User: What is the target, and where does the antibody sit on it?

Model: It is the protein component of Staphylococcus aureus ribonuclease P. The antibody Fv is modelled against its strands and neighbouring helices and loops, a surface mixing hydrophobic, polar and basic residues. All structures and binding changes here are computational predictions, not observations.

User: The target sequence is: MLLEKAYRIKKNADFQRIYKKGHSVANRQFVVYTCNNKEIDHFRLGISVSKKLGNAVLRNKIKRAIRENFKVHKSHILAKDIIVIARQPAKDMTTLQIQNSLEHVLKIAKVFNKKIK

The starting Fv is: VH: QVKLQQSGAEFVKAGASVKLSCKTSGYDLEYLEIHWVKQSPGQGLEWIGEIMMRYGMTNYNQKFKGKATLTVDKSSSTAYMHLNSLTSEDSAVYYCTSMLQEFDSWGQGTTVTVSS VL: DIELTQSPLSLPVSLGDQASISCTSSQSLENSDYPIYFHWYLQKPGQSPKLLIYTVSNRASGVPDRFSGSGSGTDFTLKISRVEAADLGIYFCSQSLNRIVTFGGGTKLEIK

Computed backbone of the complex, before any changes:
Amino acid sequence: MLLEKAYRIKKNADFQRIYKKGHSVANRQFVVYTCNNKEIDHFRLGISVSKKLGNAVLRNKIKRAIRENFKVHKSHILAKDIIVIARQPAKDMTTLQIQNSLEHVLKIAKVFNKKIK
Amino acid sequence: QVKLQQSGAEFVKAGASVKLSCKTSGYDLEYLEIHWVKQSPGQGLEWIGEIMMRYGMTNYNQKFKGKATLTVDKSSSTAYMHLNSLTSEDSAVYYCTSMLQEFDSWGQGTTVTVSS
Amino acid sequence: DIELTQSPLSLPVSLGDQASISCTSSQSLENSDYPIYFHWYLQKPGQSPKLLIYTVSNRASGVPDRFSGSGSGTDFTLKISRVEAADLGIYFCSQSLNRIVTFGGGTKLEIK
């Protein structure tokens, strides 16, 4: 099941604003930008996976794993604009490894309102 | 691994300009900022500004507006810093850096020496 | 701009000593919506600066556990439990609260 349309960042202008005004943290596999947005009452997620990382099948696997992580934690994620950027080491990861790495970097980014498992 | 390779030392006269380069390697860097830092004699660090490689968006320390101009060439994955109207106060080592927490990377530095 | 003031400017030590370096910000670096973007760098002689501690207390990869960072609000501290020769150099604090980066003036850790 995919995240609802309202939870997605699609417009290039929104990505540029978040990159310009937001803050980033990273671990080995992901970079996370976060930006406060007073006009939303739930998070919005943007995903960036470079074509240089791999073919469409691999890129869609990574994007799906990121969306599923946010779906699982939907009620625990603060109302922010969030961009997740996959780094090169993510191409070699299983879905479970991706989920563990995301939880790590998202904790560093302080996007959770409650402790998760 | 992310690597930043900077251009060689510059010996220039006061009033001249110089263009320093920072060649990046790695796919991840197109979504990251490249920061420039000045290290003066006496070892102080001053942040000059940042540029995002993909979109060319810049953010400057106000002190360096008018002195420094940051640009990128996406085709060569190279960030540039142009310093104009050089004085002896611009003599320093200049670093480019990603300033990325778990994966911090710094170039080797470029020494600029300005003579009167 | 947010000013960072380091103390001391020079810290002579004997090998094996504990060392403590202080950094004070001209305004609070806390924001409940974000991590505290406060960091420590070490520049060894003849080298580029390298990240040591990020977001107050997290050690960068490969940094030994004898280094620890702490602090909140305006006051931050770096501690080294047992100084080794490899720890000598200049320590800088930094912050990026409003996307404007500033550095402390540096602390030179050197042998007595």

Numbering runs sequentially along each chain, without an antibody scheme. What does heavy p.Tyr31Glu do?

Model: Heavy Tyr31, in CDR-H1, rests against target Ser48 and Ile85, hydrogen-bonds to Ser48, and bonds through its backbone to target Tyr33. The candidate is expected to be a weaker binder than the starting design, our baseline. It has no reliable placement, so its contacts are unknown. A charge probably suits this partly hydrophobic spot less than a ring does.

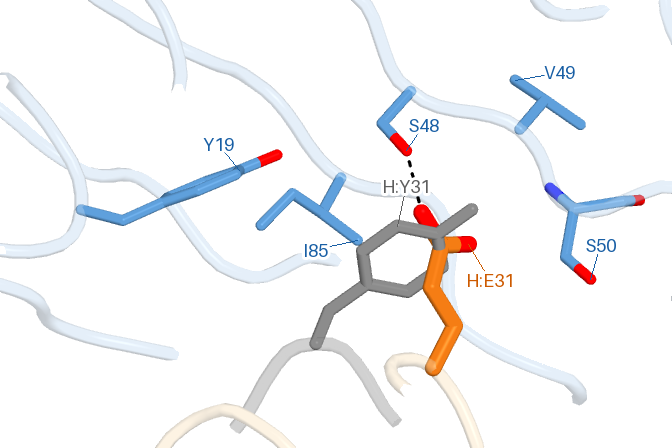
Heavy p.Tyr31Glu near target Tyr19, Ser48 and Ile85, with the old side chain gray, the new one orange and target residues blue. Each close-up shows one of several predicted models, with close polar atoms joined by dashes; a bond that most other predictions lack is treated as absent in the text.

User: What about light p.Asp33Leu?

Model: Light Asp33, in CDR-L1, touches and hydrogen-bonds to target Asn36, while its backbone bonds to target Lys80. The modelled interface deteriorates sharply, leaving the binding arrangement uncertain. Leucine's side chain cannot hydrogen-bond, which may explain the loss.

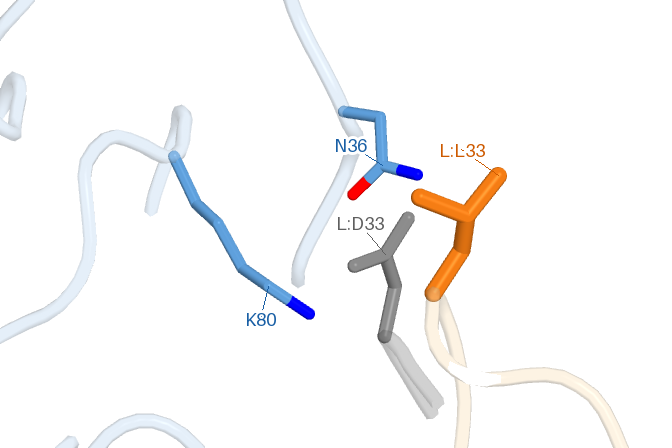
Light p.Asp33Leu overlaid on the baseline pose, beside target Asn36 and Lys80.

User: And heavy p.Tyr31Asp?

Model: This again replaces the ring lying against target Ser48 and Ile85. The candidate is expected to be a much weaker binder, and it cannot be placed with confidence. Short, charged aspartate is presumably a poor cover for isoleucine.

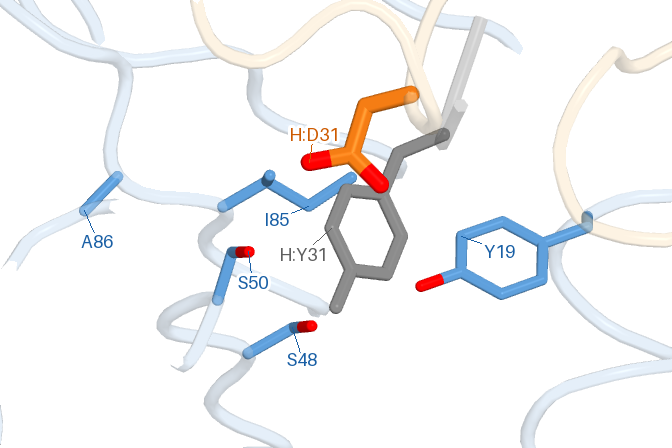
Heavy p.Tyr31Asp overlaid on the baseline pose, near target Tyr19, Ser48 and Ile85.

User: How does the opposite charge, heavy p.Tyr31Lys, fare?

Model: The same tyrosine contacts are at stake, and the modelled interface deteriorates greatly, again without a dependable pose. Since both charges lose, the likely problem is trading an uncharged aromatic surface for a charged group of either sign.

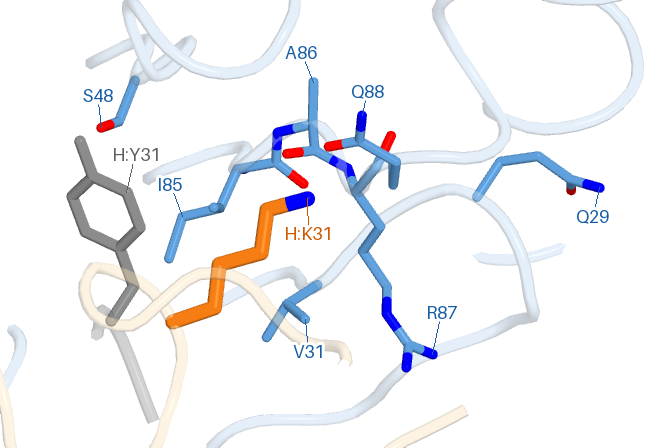
Heavy p.Tyr31Lys overlaid on the baseline pose, among target Val31, Ser48, Ile85 and Arg87.

User: What happens with light p.Ser32Lys?

Model: Light Ser32, in CDR-L1, only grazes target Lys110. This candidate is expected to be a weaker binder. The antibody sits differently, with the new lysine just brushing target Gln97. Repulsion from target Lys110 could be what disfavors the original arrangement.

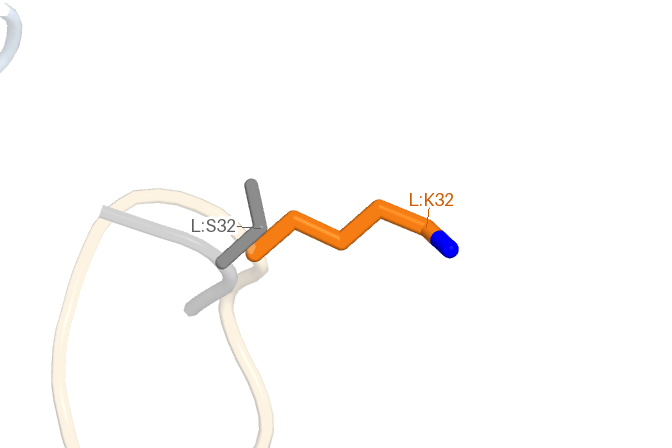
Light p.Ser32Lys with the old binder overlaid on the new pose, and no target residue close enough to draw.

User: Suppose heavy p.Gln101Ser is combined with light p.Arg99Gly?

Model: Heavy Gln101, in CDR-H3, bonds to the backbone of target Ser24 and touches Val25. Light Arg99, in CDR-L3, bonds to the target backbone at Tyr19, Lys20 and Gly22 and leans on His23. The modelled interface deteriorates, so the starting design remains the baseline. No trustworthy pose emerges. Losing arginine's hydrogen bonds is a plausible cause, but this pair cannot separate the edits.

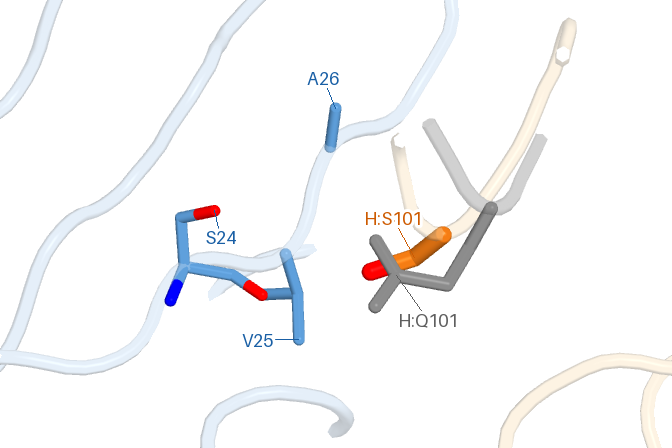
Heavy p.Gln101Ser beside target Ser24, Val25 and Ala26.

User: What does heavy p.Phe103Leu do?

Model: Heavy Phe103, in CDR-H3, makes only glancing contact with target Arg28 and Arg87. The candidate is expected to be a stronger binder and becomes the baseline. Leucine settles against target Ala26 and Arg87, and heavy Leu100 gains contact with target Ser24, Val25 and Val31, although heavy Gln101 loses its bond to Ser24. The smaller hydrophobic side chain may let the loop fit the strands more closely.

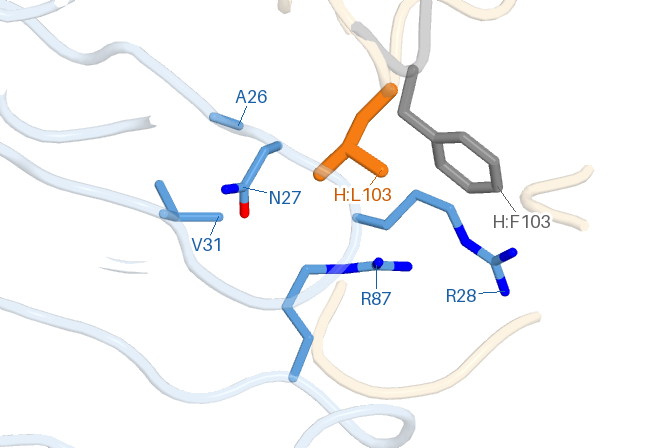
Heavy p.Phe103Leu among target Ala26, Arg28 and Arg87.

User: And light p.Asn58Tyr on that baseline?

Model: Light Asn58, in CDR-L2, has no consistent contact with the target. The modelled interface improves, and the edit is carried forward. Tyrosine makes no lasting contact either. Elsewhere, heavy Tyr27 gains target Lys52 and Leu53, and heavy Glu33 bonds to target Ser24, while heavy Tyr55 loses its bond to target Asn12 and heavy Leu100 leaves target Val31. The effect may be indirect; local contacts do not explain it.

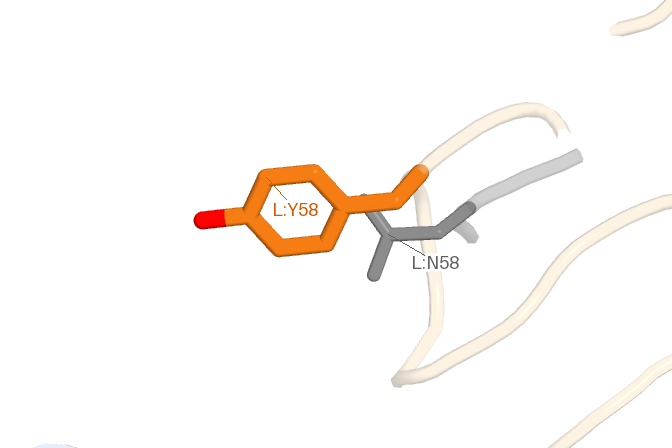
Light p.Asn58Tyr, with no target residue close enough to draw.

User: How about heavy p.Glu102Arg?

Model: Heavy Glu102, in CDR-H3, lies against target Asn27 and bonds to the backbone of Arg28. A much weaker binder is expected. The new arginine merely skims target Ala26 and His104, and hydrogen bonds vanish between heavy Tyr31 and target Tyr33 and between heavy Glu33 and target Ser24. A longer, positive side chain probably fits badly near target Arg28.

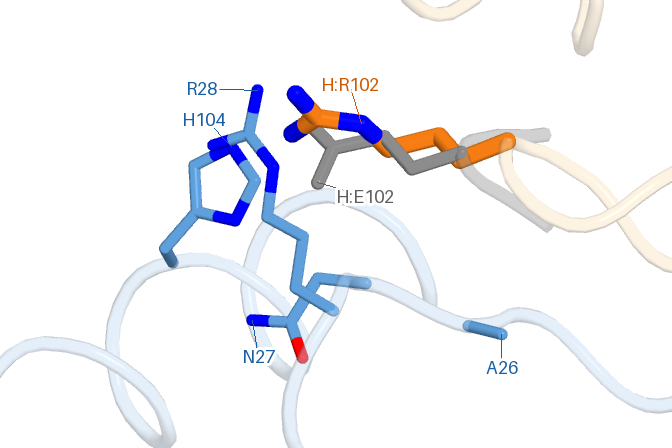
Heavy p.Glu102Arg with target Ala26, Asn27, Arg28 and His104.

User: What comes of heavy p.Tyr55Gln with light p.Ser61Phe?

Model: Heavy Tyr55, in CDR-H2, lies across target Gln16 and Tyr19, and light Ser61, in CDR-L2, hydrogen-bonds to target Arg28. Together the edits make the modelled interface deteriorate severely. The glutamine bonds to Gln16 but lacks the ring's packing, while the phenylalanine touches Arg28 without a hydrogen bond. Heavy Tyr27 also loses target Lys52 and Leu53. Either edit, or both, could be responsible.

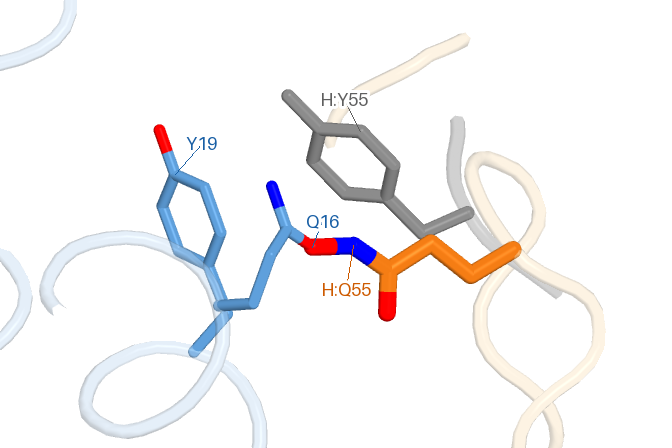
Heavy p.Tyr55Gln beside target Gln16 and Tyr19.

User: And heavy p.Tyr31Leu with heavy p.Leu100His?

Model: In this baseline, heavy Tyr31 touches target Tyr19 and Ile85 and bonds to Ser48 and Tyr33. Heavy Leu100, in CDR-H3, covers target Ser24, Val25 and Ala26. The candidate is expected to be a far weaker binder. The new leucine keeps the tyrosine's packing partners and backbone bond but loses Ser48, and the histidine trades packing for a bond to Ser24. The missing hydroxyl and reduced hydrophobic contact may both matter, though neither is isolated.

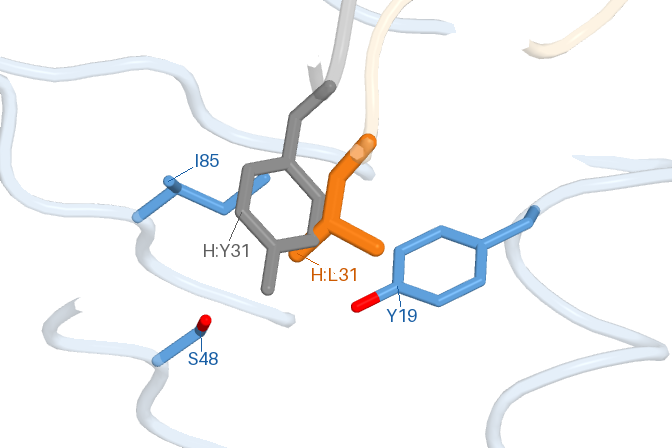
Heavy p.Tyr31Leu near target Tyr19, Ser48 and Ile85.

User: What about light p.Arg99Thr alone?

Model: This is the arginine that bonds to the target backbone at Tyr19, Lys20 and Gly22 and touches His23. The modelled interface deteriorates steeply, with no convincing placement. Threonine is probably too short to reach the end of that helix, where exposed carbonyls typically welcome arginine.

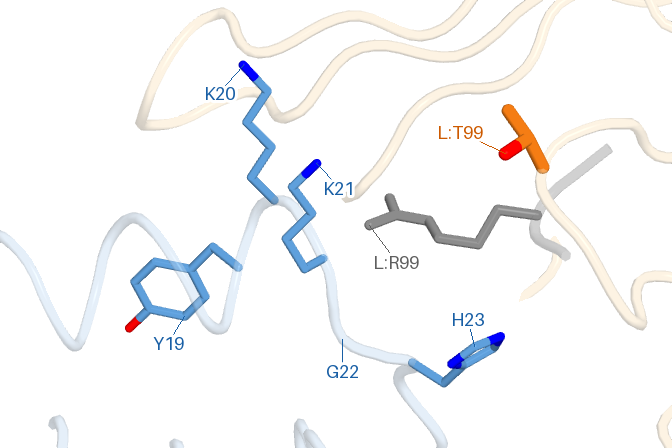
Light p.Arg99Thr overlaid on the baseline pose, beside target Tyr19 through His23.

User: How does heavy p.Gln101Ser fare with light p.Tyr34Glu?

Model: Heavy Gln101 now touches target Val25 and bonds to the backbone of Ala26. Light Tyr34, in CDR-L1, rests on target His23 and Asn36 and bonds to the latter's backbone. This candidate is expected to be a much stronger binder, and both edits join the baseline.

Serine keeps the glutamine's contacts and also nestles against Ala26, while glutamate hydrogen-bonds to Asn36. CDR-H1 contacts shift too: heavy Gly26 bonds to target Arg87, heavy Glu30 bonds to target Ser48 and heavy Tyr31 meets target Val31, as heavy Tyr27 loses its packing. A compact serine may seat its loop better, and glutamate may suit the basic surroundings, but neither edit can take sole credit.

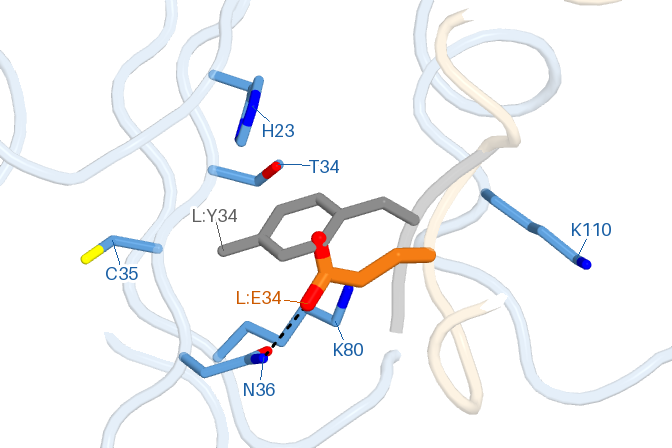
Light p.Tyr34Glu among target His23, Asn36, Lys80 and Lys110.

User: What does heavy p.Leu100Met do?

Model: Heavy Leu100 now contacts target Ser24, Ala26 and Val31. The modelled interface is essentially unchanged in quality, so the baseline keeps leucine. Methionine retains only Val31, but heavy Asp28 gains a bond to target Ser50 and heavy Glu102 meets target Ala26, perhaps compensating.

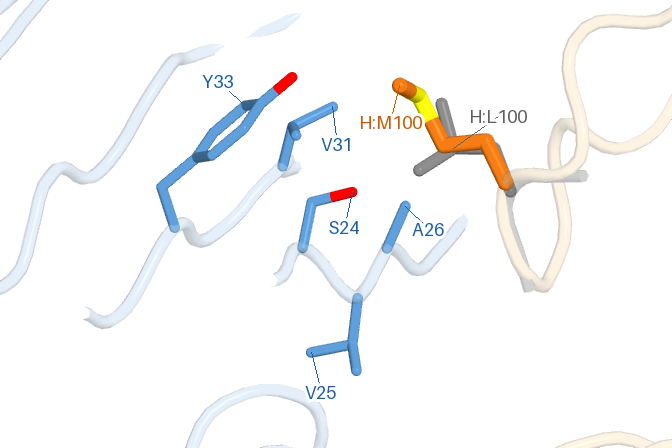
Heavy p.Leu100Met near target Ser24, Ala26 and Val31.

User: Which design is best overall?

Model: The one carrying heavy p.Gln101Ser and p.Phe103Leu with light p.Tyr34Glu and p.Asn58Tyr. It is expected to be a far stronger binder than the start. Its interface is confidently modelled, and light Tyr58 now touches target Ile108.

Its sequence is: VH: QVKLQQSGAEFVKAGASVKLSCKTSGYDLEYLEIHWVKQSPGQGLEWIGEIMMRYGMTNYNQKFKGKATLTVDKSSSTAYMHLNSLTSEDSAVYYCTSMLSELDSWGQGTTVTVSS VL: DIELTQSPLSLPVSLGDQASISCTSSQSLENSDEPIYFHWYLQKPGQSPKLLIYTVSYRASGVPDRFSGSGSGTDFTLKISRVEAADLGIYFCSQSLNRIVTFGGGTKLEIK

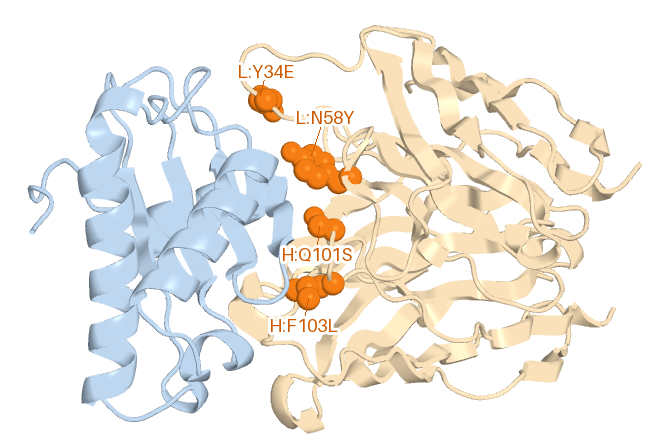
The whole final complex, with the target pale blue, the binder pale orange and side chains that differ from the start as orange spheres.

User: So what does this target want from a binder?

Model: The predictions favor tyrosine at heavy 31 against target Val31 and Ile85, arginine at light 99 reaching the target backbone at Lys20 and Gly22, and acidic residues at light 33 and heavy 102. Along the target strand around Ala26, they favor leucine or methionine at heavy 100 and leucine over phenylalanine at heavy 103. Serine at heavy 101 and glutamate at light 34 are supported as a pair, and tyrosine at light 58 helps for unclear reasons.

They disfavor charge at heavy 31, positive side chains at light 32 or heavy 102, leucine at light 33 and shortening light Arg99. More tentatively, since the evidence comes from paired edits, they favor keeping the ring of heavy Tyr55 and the hydroxyl of light Ser61, and avoiding histidine at heavy 100.